Side-chain changes in a minibinder against a Prevotellaceae 2'-5' RNA ligase

The starting design was a 92-residue minibinder, modelled with its helices and part of its sheet against a 2'-5' RNA ligase from Prevotellaceae. Binding was never measured, and every structure and outcome described here is a computed prediction.

Target sequence: MANLLAISIPVKRDPSWSDWAKRTRASIKAAGVPVSRWQLLFYHMTILFIDEDACVADLTPGFAQVLKSCPAIPFIVNKLDAFTTTNGAEHIICLLSTQVPQQIHNLASDSRTMADGLNAKYDHRPFIPHITFGHVPADKISLQELRTILEALPQPSFHCLLNEAEHRYRRGNGTIKKWRLR

Starting binder sequence: MKTATYKGNGIEATIREDYIKVKYKGKEFVVPVSDLTYLLNNVSLDEAVEILRDYILELYGEKIEPEAAKIMLLANYALVKIMKEEFEKSLQ

Predicted starting complex, target first:
């Protein structure tokens, strides 16, 4: 079963986030973007996504070691953007930081090194930290047109403290282990 | 990846790897499995039903019946439980 290390984005504690997200979803729809589905509640940054062939029981201690000395991470969500999935089927409307802390890159690199030691399969392309906001069928709008629309909208400005990491299955009630970052 | 389909009570729900697609009274809704699971992990079923109904109204303009929202949540829970049990058995 596919599994991942994720960092939770604490959006539920900020009413200004809810207001911005609601207006932004409405504006994207009003621009004619054919969004197939929205992320509604569980906003997260995936640090490493592991293919379903991997042994989860060995991965949890590995992630614990990667997180052992990771502090809570000040973070800003301040850009609305899009990219196309590897298989070309969808564009992901995403939230980014223009100032990604080095600790995030270190977590991704250390997680990949740990996964390599276990022969776990993951996407070896450069790590681009992002938070999924919505999905758009790629055959209904070009990436460039989508990005032009998103760039013209008011950008987010959400300051938060990333302090919770989770090893989880991709699906459902899939929490395997949680960590508090300090 | 396996899929599961529920049909009944005027609802057709198809659960895929990362979303549930629901047909209800001639309308189609798509909700991420991660959001349905988040609700079930963080609030009571009754609260989850009302939160989901509010989001479907906001996103799709449809005021779905509480029973439809409950079926979406419970179908997601049942599928995830079955899949997790099968995976854990394969590790033994």
């Amino acid at each position: 079963m596919a599994n991942l290390l994720a960092i939770s984005i604490p959006v539920k504690r900020d009413p200004s986030w809810s207001d911005w997200a609601k207006r932004t979803r409405a504006s994207i729809k009003a621009a004619g973007v054919p969004v197939s589905r929205w992320q509604l509640l569980f906003y997260h940054m995936t640090i490493l996504f592991i293919d379903e062939d991997a042994c989860v029981a060995d991965l949890t201690p590995g992630f614990a070691q990667v997180l052992k000395s990771c502090p809570a991470i000040p973070f800003i969500v301040n850009k609305l953007d899009a990219f196309t999935t590897t298989n070309g089927a969808e564009h992901i409307i995403c939230l980014l930081s223009t100032q990604v802390p080095q600790q995030i890159h270190n977590l991704a690199s250390d997680s990949r090194t740990m996964a390599d030691g276990l022969n776990a399969k993951y996407d070896h392309r450069p790590f681009i930290p992002h938070i999924t906001f919505g999905h758009v069928p790629a055959d209904k709008i070009s990436l460039q047109e989508l990005r032009t629309i998103l760039e013209a909208l008011p950008q987010p400005s959400f300051h938060c403290l990333l302090n919770e990491a989770e090893h989880r299955y991709r699906r459902g009630n899939g929490t395997i282990k949680k960590w508090r970052l300090r | 990846m396996k899929t599961a389909t529920y049909k009944g009570n005027g609802i057709e729900a198809t659960i895929r790897e990362d979303y549930i697609k629901v047909k209800y009274k001639g309308k189609e809704f798509v909700v991420p499995v991660s959001d349905l699971t988040y609700l079930l992990n963080n609030v009571s079923l009754d609260e989850a039903v009302e939160i989901l109904r509010d989001y479907i109204l906001e996103l799709y303009g449809e005021k779905i019946e509480p029973e439809a929202a409950k079926i979406m949540l419970l179908a997601n829970y049942a599928l995830v439980k079955i899949m997790k049990e099968e995976f854990e058995k394969s590790l033994q």

The binder's first helix lay between two target loops, one running from Gln39 to Phe42 and the other from Arg170 to Asn173. Its third and fourth strands covered target Arg37 and Trp38. Its second helix reached from target Leu40 to the helix bearing Lys22 and Arg25, while its third helix rested near target Met1 and Tyr169. Each variant was built on the best design so far, called the reference, and compared with it.

Tyr38Val, in the binder's first helix, scored below the starting design. The tyrosine had lain against target Leu41 and Phe42 and hydrogen-bonded to Lys12. The variant could not be placed reliably, but a short, branched valine would probably cover less of those hydrophobic side chains.

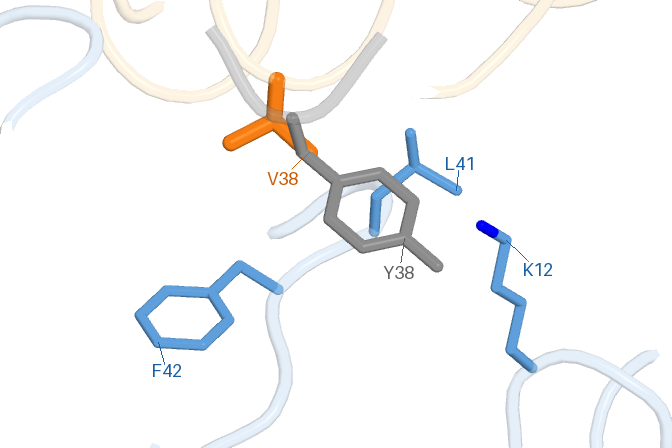
Tyr38Val near target Lys12, Leu41 and Phe42, with the old side chain gray, the new one orange and target residues blue. In every panel, a dashed line is a polar contact in that particular model; the text counts only contacts that most of the models share.

Met83Lys, in the third helix, scored level with the reference and was not kept. Methionine had rested against target Arg171, whereas lysine only grazed target Met1. Binder Leu59 also lost a backbone hydrogen bond to target Lys29, and binder Phe87 left target Met1 and Tyr169, suggesting that these contacts were dispensable.

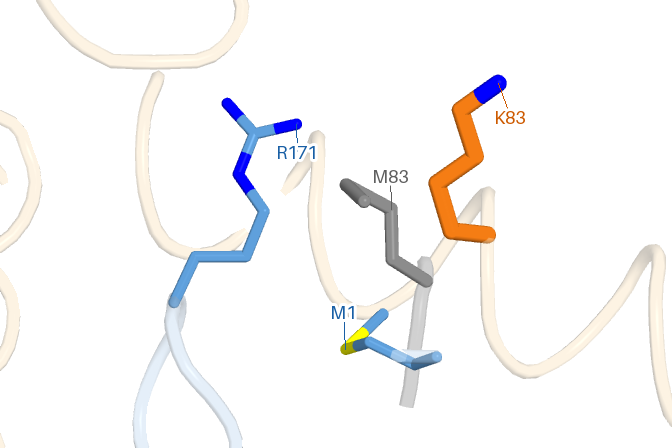
Met83Lys beside target Met1 and Arg171.

Tyr19Glu+Glu58Tyr scored below the reference. Binder Tyr19, on the third strand, had packed against target Arg37, and Glu58, on the second helix, had touched target Lys22 and formed a salt bridge with Arg25. No dependable arrangement emerged for the variant, so the cost could have come from losing the ring, the charge pair or both.

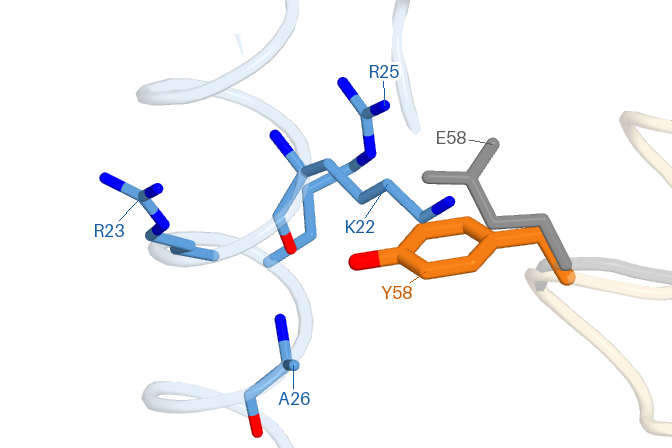
Glu58Tyr overlaid on the earlier pose, with target Lys22, Arg23, Arg25 and Ala26.

Val33Ala, in the first helix, made no real difference, and the reference stayed. Valine had only brushed target Arg171 and Gly172, and alanine made no lasting contact. Although binder Phe87 also parted from target Val56, trimming so marginal a side chain apparently removed little of value.

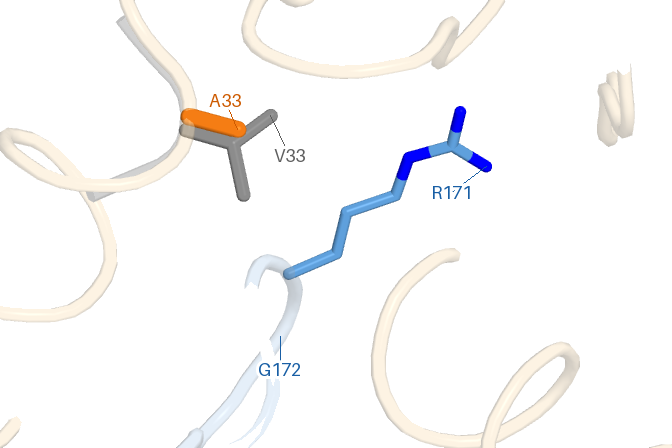
Val33Ala next to target Arg171 and Gly172.

With Glu58Trp+Phe87Val, the design scored below the reference. Tryptophan removed the charge facing target Arg25, while valine replaced a third-helix ring that had met target Met1, Val56 and Tyr169. The new contacts were uncertain. Both variants lacking Glu58 fared poorly, which fits a preference for an acid beside this basic helix, but each carried a second mutation.

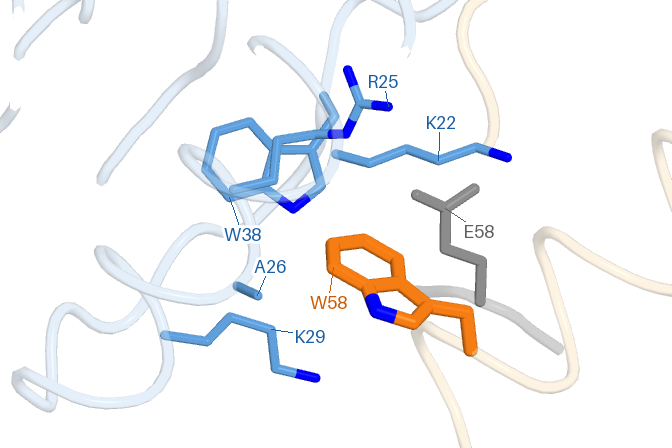
Glu58Trp among target Lys22, Arg25, Ala26, Lys29 and Trp38.

Glu17Ile+Ser34Val came in below the reference. Glu17, in a binder loop, had lain along target Arg170 and Arg171, forming a salt bridge with the former, and Ser34, in the first helix, had hydrogen-bonded to target Gln39. Hydrocarbon side chains can make neither polar interaction. That may explain the result, although the pose was unresolved and the two effects could not be separated.

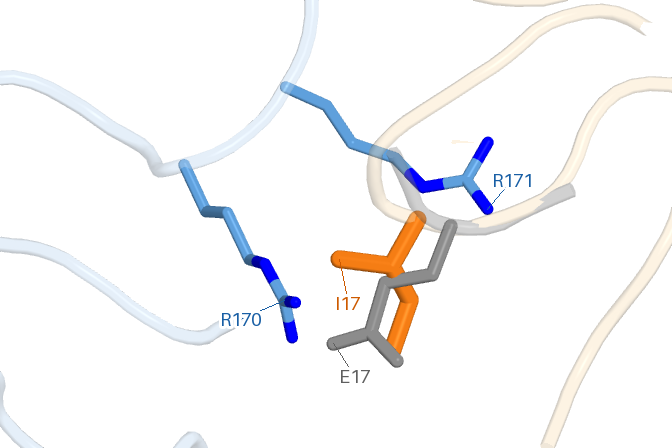
Glu17Ile superimposed on the earlier pose, beside target Arg170 and Arg171.

Ser34Ile+Leu39Trp, both in the first helix, scored about even with the reference and was set aside. Isoleucine exchanged the hydrogen bond to target Gln39 for packing against Leu40, and tryptophan touched target Leu40 as well as the Leu41 that leucine had met. The binder shifted, and its Asp35 gave up hydrogen bonds to target Gln39 and Leu40 for a salt bridge with Arg168, while its Asp54 paired with target Lys22. Gains and losses seem to have cancelled.

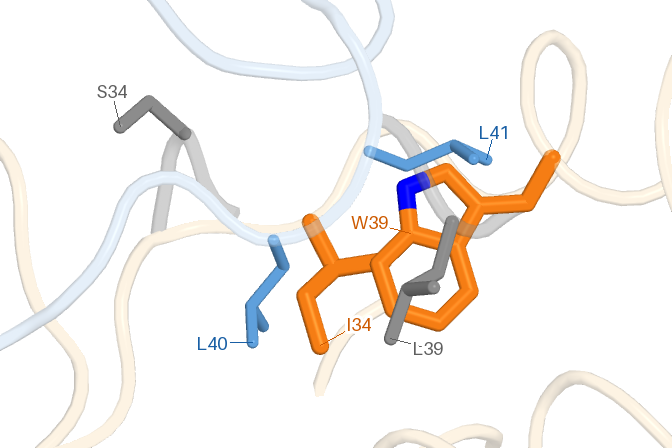
Ser34Ile+Leu39Trp at target Leu40 and Leu41, with the old binder laid onto the new pose.

Pro32Met, on the fourth strand, scored far above the reference and took its place. Proline had touched only target Trp38, whereas methionine extended across Arg37, Trp38, Gln39 and His135. A long, flexible, nonpolar side chain can follow a surface that proline's compact ring cannot reach, and removing proline may also have suited the strand. The accompanying loss of packing between binder Glu17 and target Arg171 was evidently tolerable.

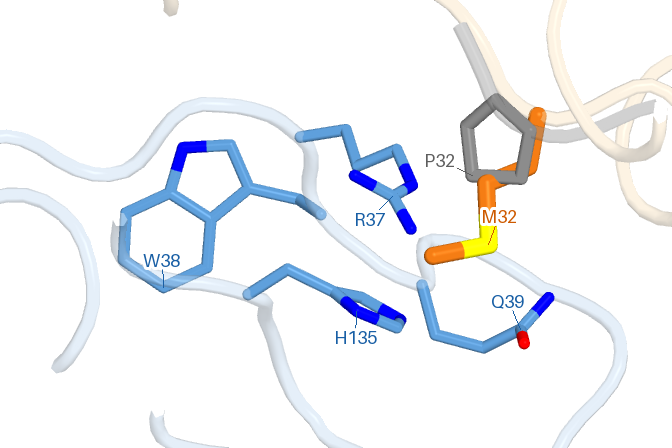
Pro32Met with target Arg37, Trp38, Gln39 and His135.

Asp35Ile+Val43Met, made on the design carrying Met32, scored far below it. Asp35, in the first helix, had hydrogen-bonded to target Gln39 and to the backbone of Leu40, Leu41 and Phe42, while Val43, in a binder loop, had scarcely reached target Arg13. The variant found no convincing placement. A carboxylate can gather backbone NH groups as isoleucine cannot, making position 35 the likelier cause, though this pair did not isolate it.

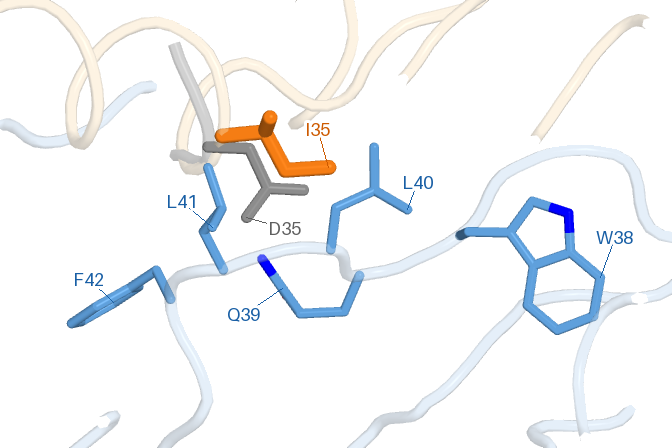
Asp35Ile overlaid on the earlier pose, against target Trp38 through Phe42.

Met1Asp+Phe87Leu scored much the same as the reference and was not carried forward. The binder's first residue lost a glancing contact with target Arg171. At position 87, phenylalanine had met target Val56 and Tyr169, and leucine met Met1 and Tyr169, so a smaller hydrophobic group seemed adequate. Small adjustments elsewhere included a hydrogen bond from binder Thr37 to the backbone of target Gly172.

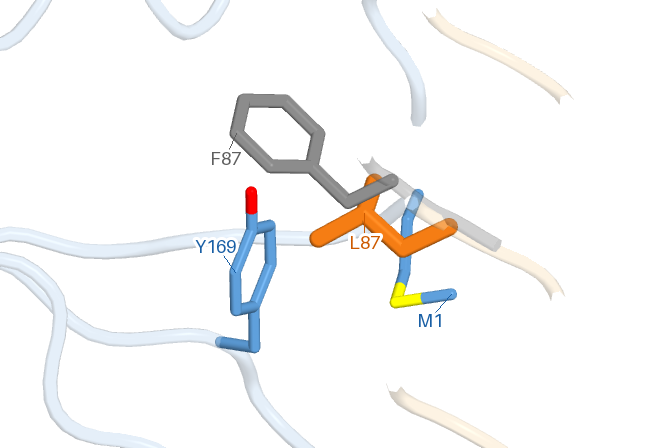
Phe87Leu near target Met1 and Tyr169, with the old binder fitted to the new pose.

Tyr38Met scored far below the reference. Methionine still touched target Leu41 and Phe42, as tyrosine had, but the binder moved. Its Asp18, Tyr19 and Val30 all lost hold of target Arg37, which paired with binder Asp35 instead. Together with the valine result, this suggests that hydrophobicity alone was insufficient at position 38, and that the rigid tyrosine ring helped set the binder's orientation.

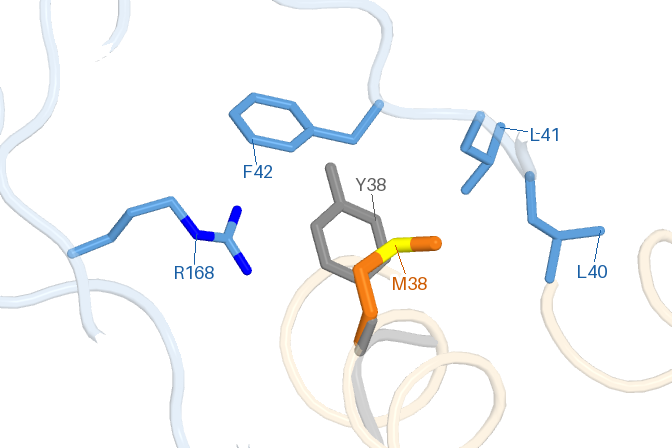
Tyr38Met with target Leu40, Leu41, Phe42 and Arg168, the old binder laid onto the new pose.

Val43Tyr finished on a par with the reference, which remained in place. The larger loop residue packed against target Arg13, which valine had only skimmed. Aromatic rings often lie well against arginine, but here the added contact brought no evident benefit.

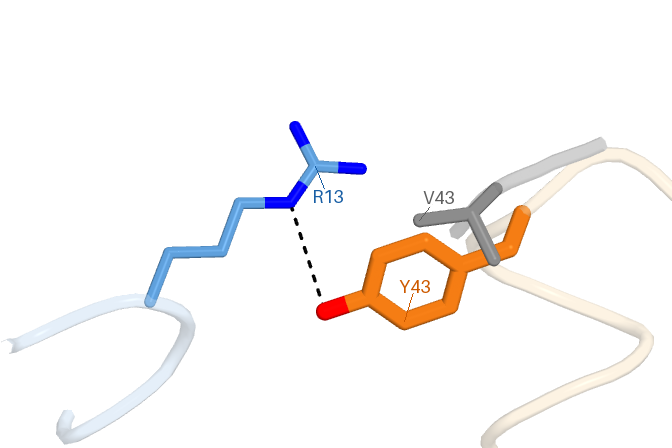
Val43Tyr beside target Arg13.

For Val33Ile+Met83His, the result was essentially unchanged, and neither mutation was retained. Binder position 33 moved its packing from target Gly172 to Arg171, while histidine kept only a trace of methionine's contact with that arginine. Binder Asp18 gained a salt bridge with target Arg170. As with alanine and lysine earlier, both positions appeared tolerant.

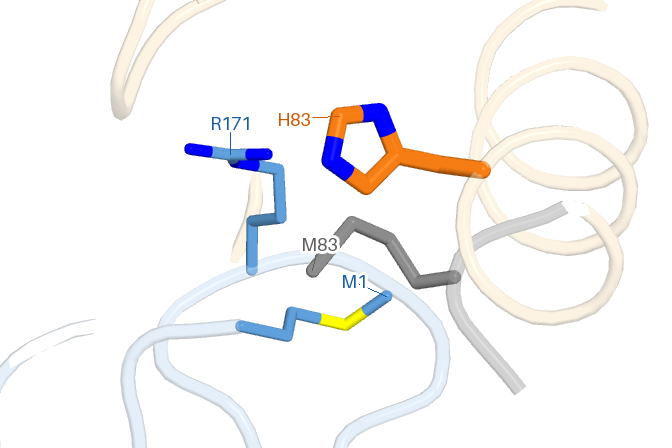
Met83His near target Met1 and Arg171, with the old binder superimposed on the new pose.

Val31Phe+Val43Tyr scored above the reference, and both mutations were carried forward. On the fourth strand, Val31 had made no stable target contact, but phenylalanine reached Leu40. Binder Tyr43 again lay against target Arg13. Elsewhere, binder Asn42 gained a backbone hydrogen bond to target Lys12 and binder Lys84 met target Tyr169, while Met32 left target Trp38. Since Val43Tyr alone had been neutral, the gain probably came from Phe31 covering the hydrophobic leucine, either by itself or in concert with the tyrosine.

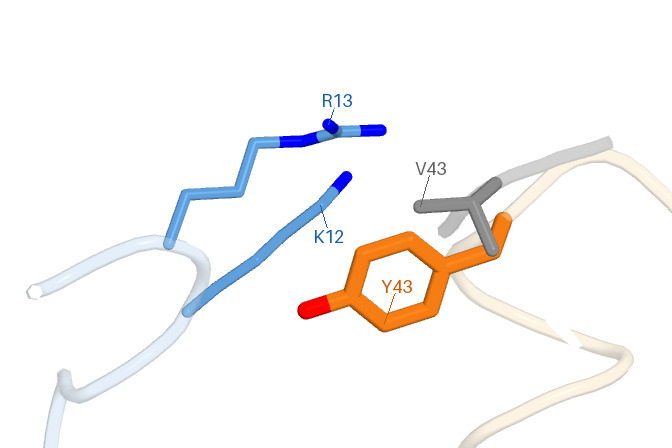
Val43Tyr with target Lys12 and Arg13.

Tyr55Leu+Leu59His, in the second helix, fell below this reference. Tyrosine had packed against target Leu40 and Leu41 and hydrogen-bonded to the Leu40 backbone, but leucine kept only the Leu40 packing. At position 59, histidine retained target Leu40 and traded Trp38 for Arg25. Either mutation could have thinned the nonpolar cover on this patch, one by shrinking and the other by adding polarity.

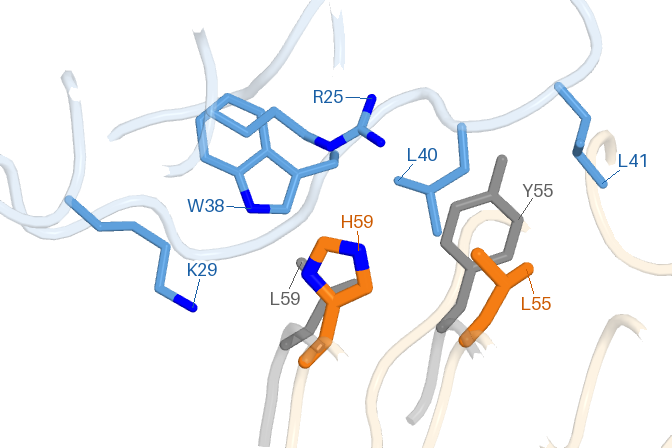
Tyr55Leu+Leu59His among target Arg25, Lys29, Trp38, Leu40 and Leu41.

Asp35Gly scored far below the reference. Glycine made only faint contact with target Gln39 and Leu40, and the aspartate's hydrogen bonds along that loop were gone. Binder Phe31 also left target Leu40, and binder Glu58 left target Lys22, despite new third-helix contacts with target Asn173. Glycine may loosen a helix, but the similar result with the isoleucine variant points to the missing carboxylate as the shared cause.

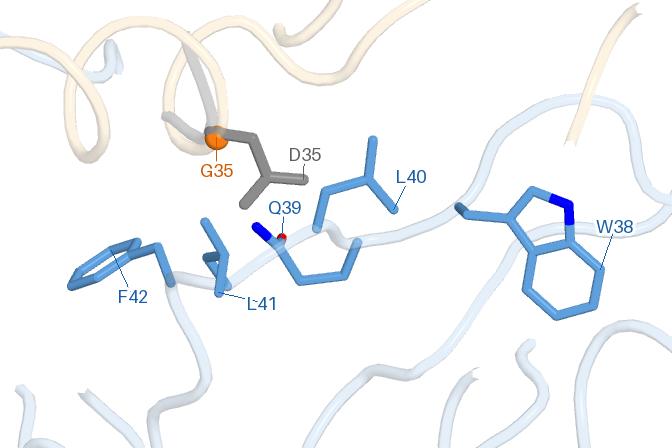
Asp35Gly facing target Trp38, Gln39, Leu40, Leu41 and Phe42.

The best design overall was Val31Phe+Pro32Met+Val43Tyr, which scored far above the start and had a confidently predicted interface.

Final binder sequence: MKTATYKGNGIEATIREDYIKVKYKGKEFVFMVSDLTYLLNNYSLDEAVEILRDYILELYGEKIEPEAAKIMLLANYALVKIMKEEFEKSLQ

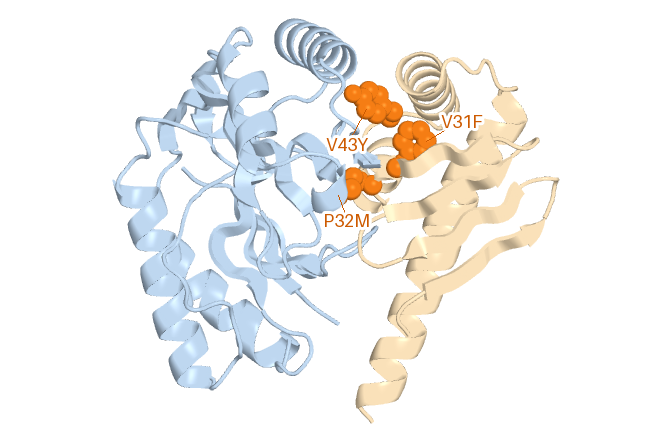
The final complex, with the target pale blue, the binder pale orange and the side chains that differ from the start as orange spheres.

Against this target, the predictions favored a binder that gripped the stretch from Arg37 to Phe42 with both polar and nonpolar groups. That meant an aspartate at binder position 35 to hydrogen-bond with the loop backbone, a tyrosine at 38 over target Leu41 and Phe42, and a long, flexible methionine at 32 along target Arg37 and Gln39. An aromatic ring at 31, tested only together with Tyr43, appeared to help by covering target Leu40.

With less certainty, because the mutations came in pairs, the predictions also favored keeping binder Tyr55 and Leu59 around target Leu40, Tyr19 on target Arg37, and acids at 17 and 58 opposite target Arg170 and Arg25. Binder positions 33 and 83 were permissive, and 87 accepted leucine. The changes to avoid were removing the carboxylate at 35, replacing the ring at 38 with an aliphatic side chain, returning proline to 32 and, probably, trading salt bridges for uncharged bulk.